The target is the IIA subunit of a PTS fructose transporter from an unclassified Elusimicrobiota bacterium, possibly just one domain of that protein.

Target sequence: MKILDFLAESCVLTELEGKTKKAVVTELVEVLAKKKSQLKNVDKVVEAIMKRESTGSTGIGQGVAIPHAKSEDVTRIVASLGISKAGIDFDSLDGEPVYIIFLMVAPPESISEHLQAIAKISRLLKDKFFRQSLRDAQTPSDIIKIIKEEDEL

The site combines a helical face running from Ile111 to Lys126, loops carrying Thr58, Ile60, Val64, Ile66 and Leu93, and nearby Arg52 and His68. The binder is a three-helix miniprotein of 64 residues.

Starting binder: DKKEKKEKEKKDIEKFVEAFEKYIKGKISDDELEEELKKIAKKLKIELSLEVIFIAFIKVFLKS

All structures and binding effects here are computed rather than measured, so they may be mistaken. Each variant is built on the baseline, the best design up to that point, and compared with it.

## Variant 1: Tyr23Phe, Leu50Pro, Phe57Ile, Ile58Lys

Together, Tyr23Phe in the binder's first helix and Leu50Pro, Phe57Ile and Ile58Lys in its third are predicted to improve binding. Phe23 keeps the tyrosine's contacts with target Ala119 and Arg123, adding Lys120 and a backbone hydrogen bond to Arg123. Pro50 stays against target His114 but trades His68 and Ile111 for Lys70. The smaller Ile57 retains target Ile118 and Ser122 while releasing Ile60 and Ile66, and Lys58 keeps only Leu93. No single mutation can be credited, and all four enter the baseline.

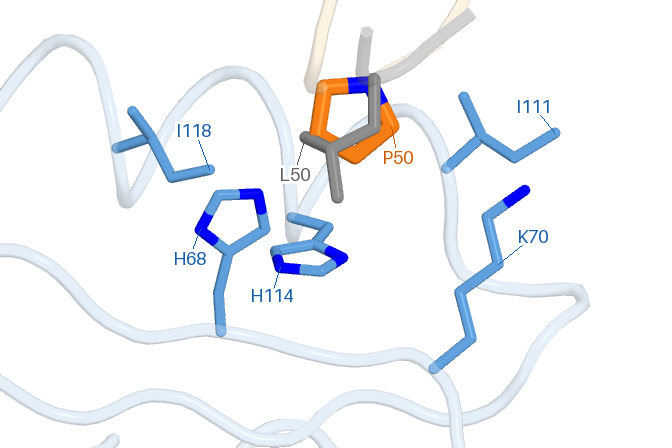
Leu50Pro, with the old side chain in gray, the new one in orange, and target His68, Lys70, Ile111, His114 and Ile118 in blue. The close-ups each come from a single predicted structure, whose polar contacts are dashed; the text goes by what most predictions agree on, which may be fewer bonds.

## Variant 2: Glu34Lys

Glu34Lys, in the second helix, is predicted to diminish binding sharply. The glutamate hydrogen-bonds to target Ser112 and Gln116, whereas lysine merely rests against Gln116. Beyond the lost bonds, a long cationic side chain may be a poor match for a helix that already carries Lys120 and Arg123. Glu34 stays.

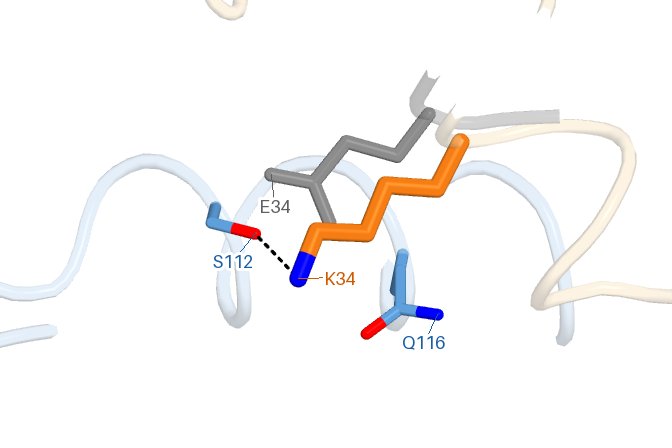
Glu34Lys beside target Ser112 and Gln116.

## Variant 3: Leu33Met, Glu34Leu, Leu37Phe, Ile57Phe

With Leu33Met, Glu34Leu, Leu37Phe and Ile57Phe combined, predicted binding is essentially unchanged. Met33 reaches target Ala119 more fully, and Leu34 replaces the hydrogen bonds to Ser112 and Gln116 with packing. Phe37 loses hold of target Leu115, while Phe57 exchanges Ile118 for Ile60 and Ile66. Gains and losses may cancel, and none of these mutations is kept.

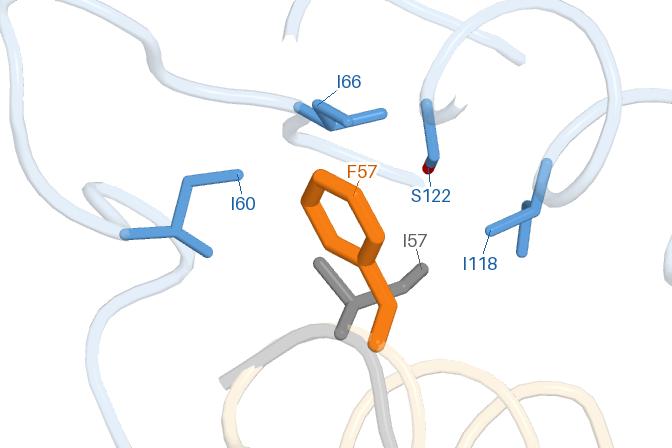
Ile57Phe among target Ile60, Ile66, Ile118 and Ser122.

## Variant 4: Ile57Tyr

The Ile57Tyr variant is predicted to bind much more weakly. Tyrosine gains target Ile60 but loses Ile118, and binder Phe61 and Ser64 both give up hydrogen bonds to target Gln62. Since phenylalanine is accommodated here in other designs, the likely problem is the hydroxyl, which is costly to bury among nonpolar side chains. Ile57 remains.

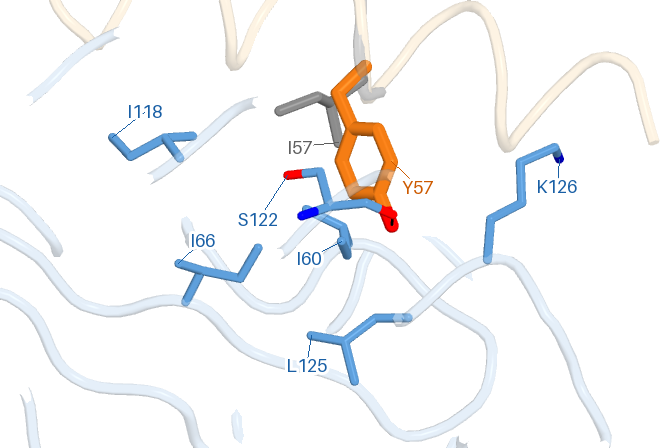
Ile57Tyr with target Ile60, Ile66, Ile118, Ser122, Leu125 and Lys126.

## Variant 5: Glu51Pro

Glu51Pro, early in the third helix, is predicted to destabilize the complex. The glutamate forms a salt bridge with target Arg52 and a hydrogen bond with His68, while proline only grazes Arg52. Those losses need not be the cause, since a second proline directly after binder Pro50 could also distort the start of the helix. The baseline is unchanged.

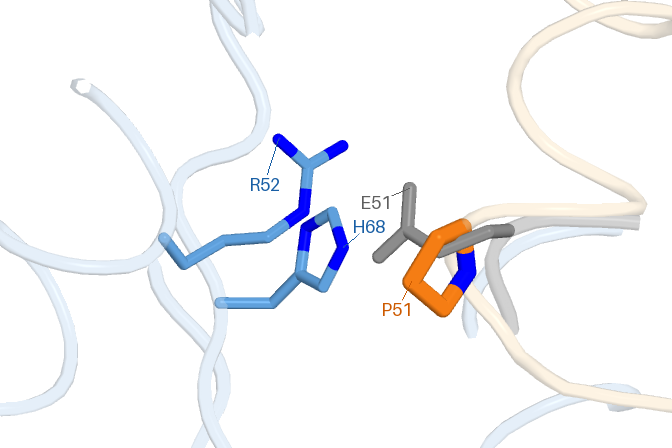
Glu51Pro near target Arg52 and His68.

## Variant 6: Phe23Tyr

Restoring the original tyrosine with Phe23Tyr makes no clear difference to predicted binding. Both rings lie against target Ala119, Lys120 and Arg123, with the same backbone hydrogen bond. The hydroxyl seems harmless here, which suggests that the gain in variant 1 comes from its other mutations. Phe23 is retained.

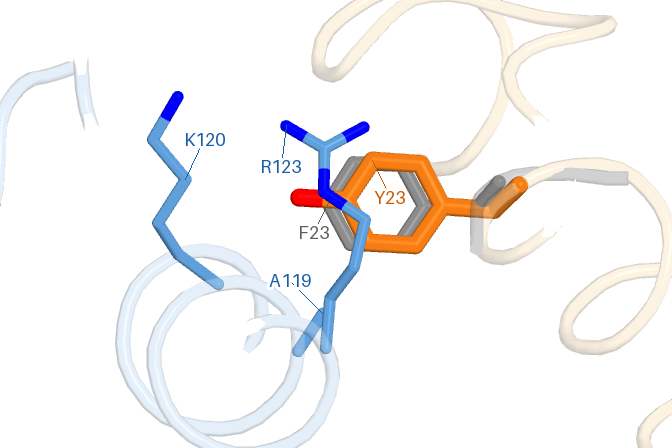
Phe23Tyr against target Ala119, Lys120 and Arg123.

## Variant 7: Ile24Phe

Ile24Phe, in the first helix, is predicted to boost binding. Isoleucine touches only target Arg123, whereas the ring spans Ser122, Arg123 and Lys126. Arginine and lysine have long hydrocarbon stems, and a broad aromatic face probably covers them better. Elsewhere, binder Pro50 picks up target Ile111 and Leu115, and binder Glu51 loses its bond to His68. Phe24 joins the baseline.

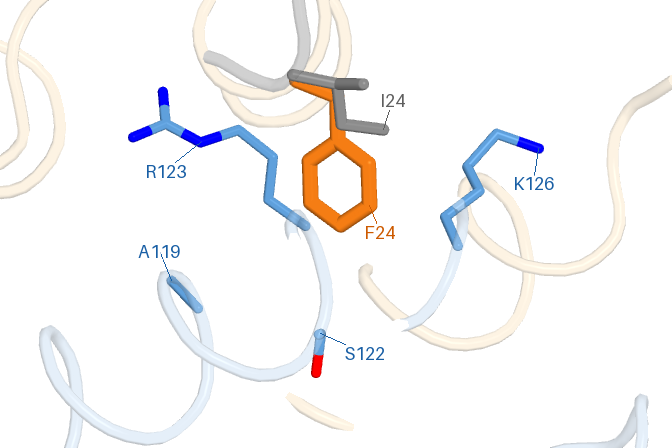
Ile24Phe with target Ala119, Ser122, Arg123 and Lys126.

## Variant 8: Asp31Lys, Leu48Glu, Ile53Glu, Phe54Asp

Predicted binding is far weaker with Asp31Lys, Leu48Glu, Ile53Glu and Phe54Asp. Lys31 drops the hydrogen bond to target Gln116, and Glu48, in a binder loop, leaves Leu115. Glu53 and Asp54 both form salt bridges with target Arg52, but position 54 abandons Thr58, Ile60, Ile66, His68 and Ile118. The new ion pairs apparently cannot repay the lost nonpolar packing, although the blame cannot be assigned to one mutation. The set is discarded.

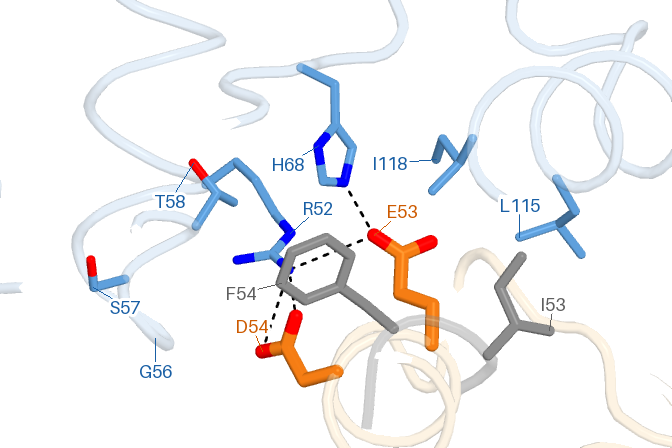
Phe54Asp and Ile53Glu near target Arg52, Thr58, His68, Leu115 and Ile118.

## Variant 9: Lys58Leu

Lys58Leu is predicted to impair binding. In the current baseline the lysine lies against target Ile60; leucine keeps that contact and adds Leu93. Binder Phe54 loses target Ile118 and binder Glu51 packs less against Arg52, so the helix may sit a little differently. The local contacts do not explain the decline. Lys58 stays.

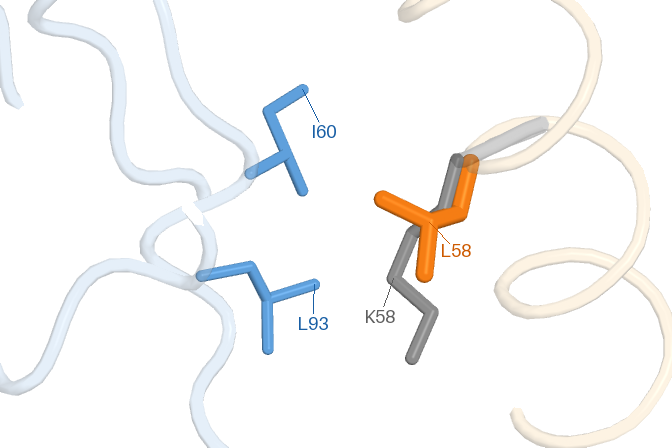
Lys58Leu beside target Ile60 and Leu93.

## Variant 10: Phe54Ile

Phe54Ile leaves predicted binding about level. Isoleucine holds target Ile66 and His68 but no longer reaches Thr58, Ile60 or Ile118. Binder Pro50 and Ile53 both gain contact with Ile118, perhaps compensating. A nonpolar side chain may be sufficient here without being aromatic, but the baseline keeps Phe54.

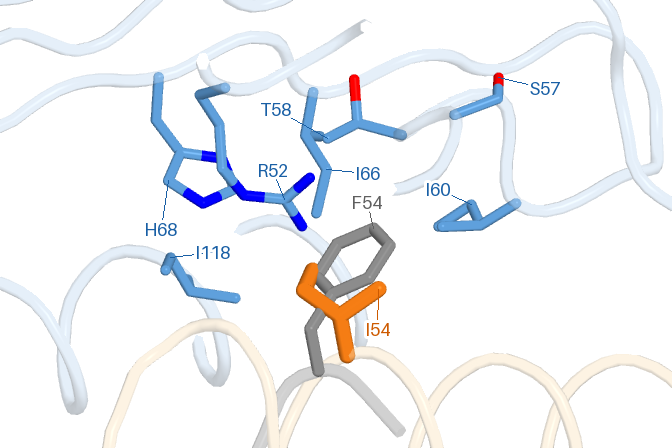
Phe54Ile with target Thr58, Ile60, Ile66, His68 and Ile118.

## Variant 11: Ser64Gln

Ser64Gln, at the binder's C-terminus, has no appreciable effect on predicted binding. The serine has no lasting target contact in this baseline, and glutamine just brushes target Gln62, probably too lightly to matter. The mutation is not adopted.

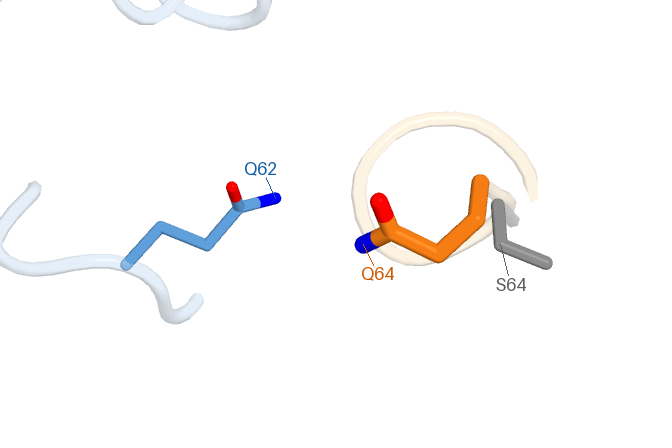
Ser64Gln near target Gln62.

## Variant 12: Lys8Arg

The Lys8Arg variant is predicted to bind about as tightly as the baseline. This first-helix position lies away from the interface, and neither side chain engages the target. The charge is also preserved, so little change is unsurprising. Lys8 remains.

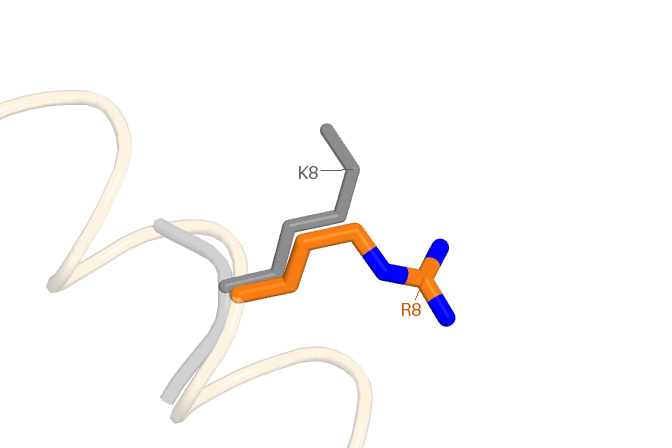
Lys8Arg, with no target residue close enough to be drawn.

## Variant 13: Glu51Thr

Predicted binding holds steady with Glu51Thr. Threonine gives up the salt bridge and makes only glancing contact with target Arg52, so that ion pair appears dispensable. The penalty for proline in variant 5 may therefore reflect its backbone constraints, or the His68 hydrogen bond that the earlier baseline still had. Glu51 is kept.

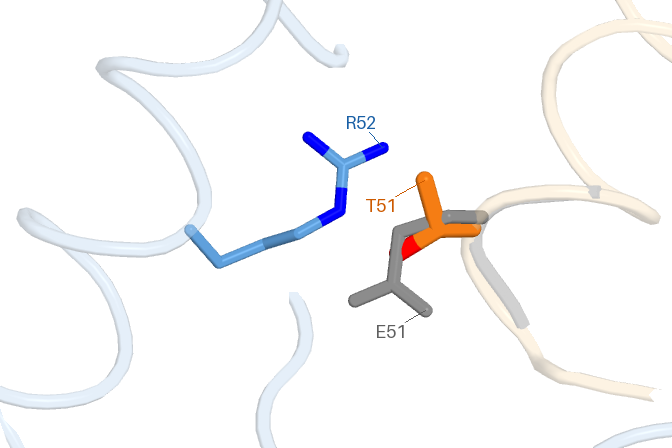
Glu51Thr beside target Arg52.

## Variant 14: Ile53Phe

Ile53Phe is predicted to destabilize the complex severely. Both side chains touch target Leu115, so the ring gains no new partner. Meanwhile binder Asp30, Asp31 and Glu34 lose contacts with target Gln116 and Ser112. The extra bulk plausibly nudges the binder's second helix away from the target. Ile53 stays.

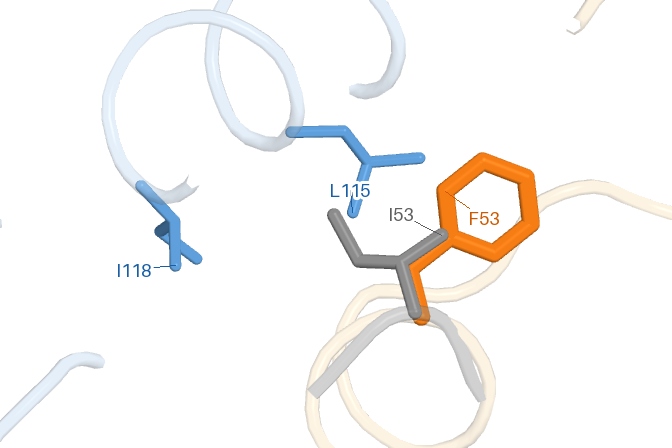
Ile53Phe next to target Leu115 and Ile118.

## Variant 15: Asp31Glu, Leu33Phe, Glu34Lys, Pro50Val

The combination of Asp31Glu, Leu33Phe, Glu34Lys and Pro50Val is predicted to bind more weakly. Phe33 gains packing on target Ala119, but Glu31 loses the bond to Gln116, and Lys34 scarcely reaches Ser112 or Gln116. Val50 keeps target His114 and Leu115 while losing Lys70 and Ile111. Glu34Lys is a reasonable suspect given variant 2, though the others may contribute. None is carried forward.

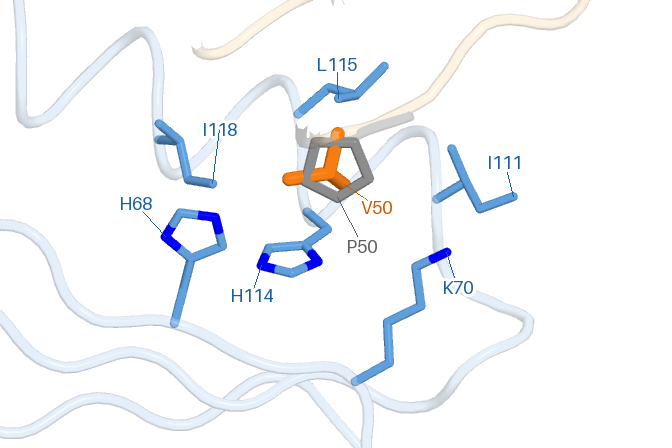
Pro50Val with target His68, Lys70, Ile111, His114, Leu115 and Ile118.

## Variant 16: Glu34Val

With Glu34Val, predicted binding is stronger. Valine packs against target Ser112 and Gln116 in place of the glutamate's hydrogen bonds, and binder Lys38 now bonds to Ser112. Those glutamate bonds thus seem replaceable, as Leu34 in variant 3 also suggests. A compact nonpolar group may cover this surface without the cost of stripping water from a charge. Val34 enters the baseline.

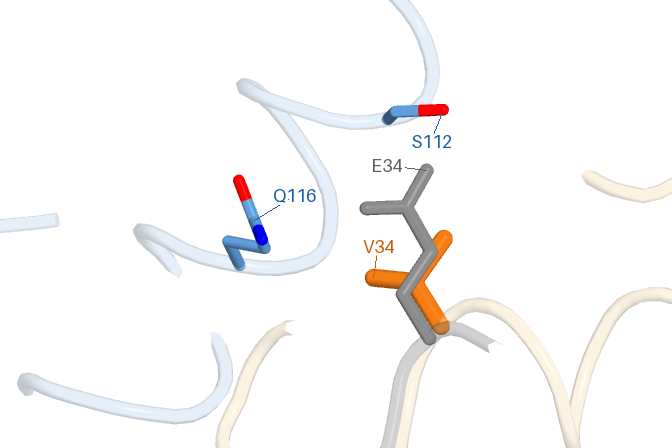
Glu34Val against target Ser112 and Gln116.

## What the target favors

The best design is variant 16, which carries Tyr23Phe, Ile24Phe, Glu34Val, Leu50Pro, Phe57Ile and Ile58Lys. It is predicted to bind much more tightly than the starting binder, with a confidently modelled interface.

Final binder: DKKEKKEKEKKDIEKFVEAFEKFFKGKISDDELVEELKKIAKKLKIELSPEVIFIAIKKVFLKS

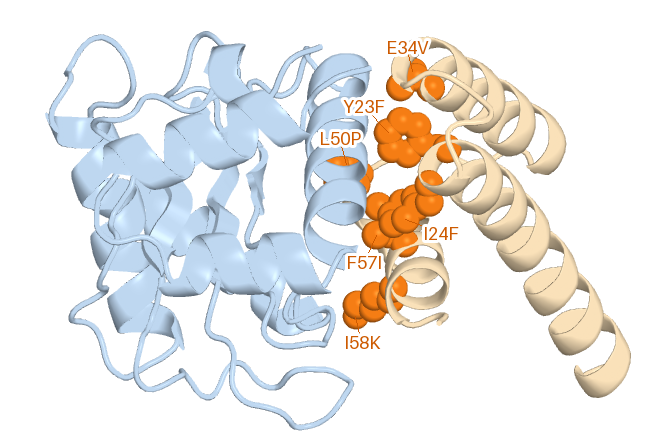
The final complex, with the target in pale blue, the binder in pale orange, and side chains that differ from the start as orange spheres.

The predictions favor a largely nonpolar third helix. Binder Pro50 and Ile53, helped by loop residue Leu48, surround target Leu115, while phenylalanine or isoleucine at 54 meets Ile66 and His68. Binder Phe61, never varied, spans target Ile60, Gln62, Val64, Ser122, Leu125 and Lys126, with backbone hydrogen bonds to Gln62 and Lys126. Position 57 accepts isoleucine and apparently phenylalanine, and position 58 prefers lysine to leucine.

Along the target's helical face, the models favor aromatic rings at binder positions 23 and 24, covering Ala119 through Lys126. A small nonpolar residue suits position 34, with Asp31 and Lys38 supplying nearby hydrogen bonds to target Gln116 and Ser112. The substitutions tried at binder positions 8 and 64 matter little, as does the salt bridge from 51.

The predictions argue against lysine at 34, proline at 51, phenylalanine at 53 and tyrosine at 57. They also disfavor replacing the nonpolar group at 48, 53 and 54 with acids, even when this creates salt bridges to target Arg52.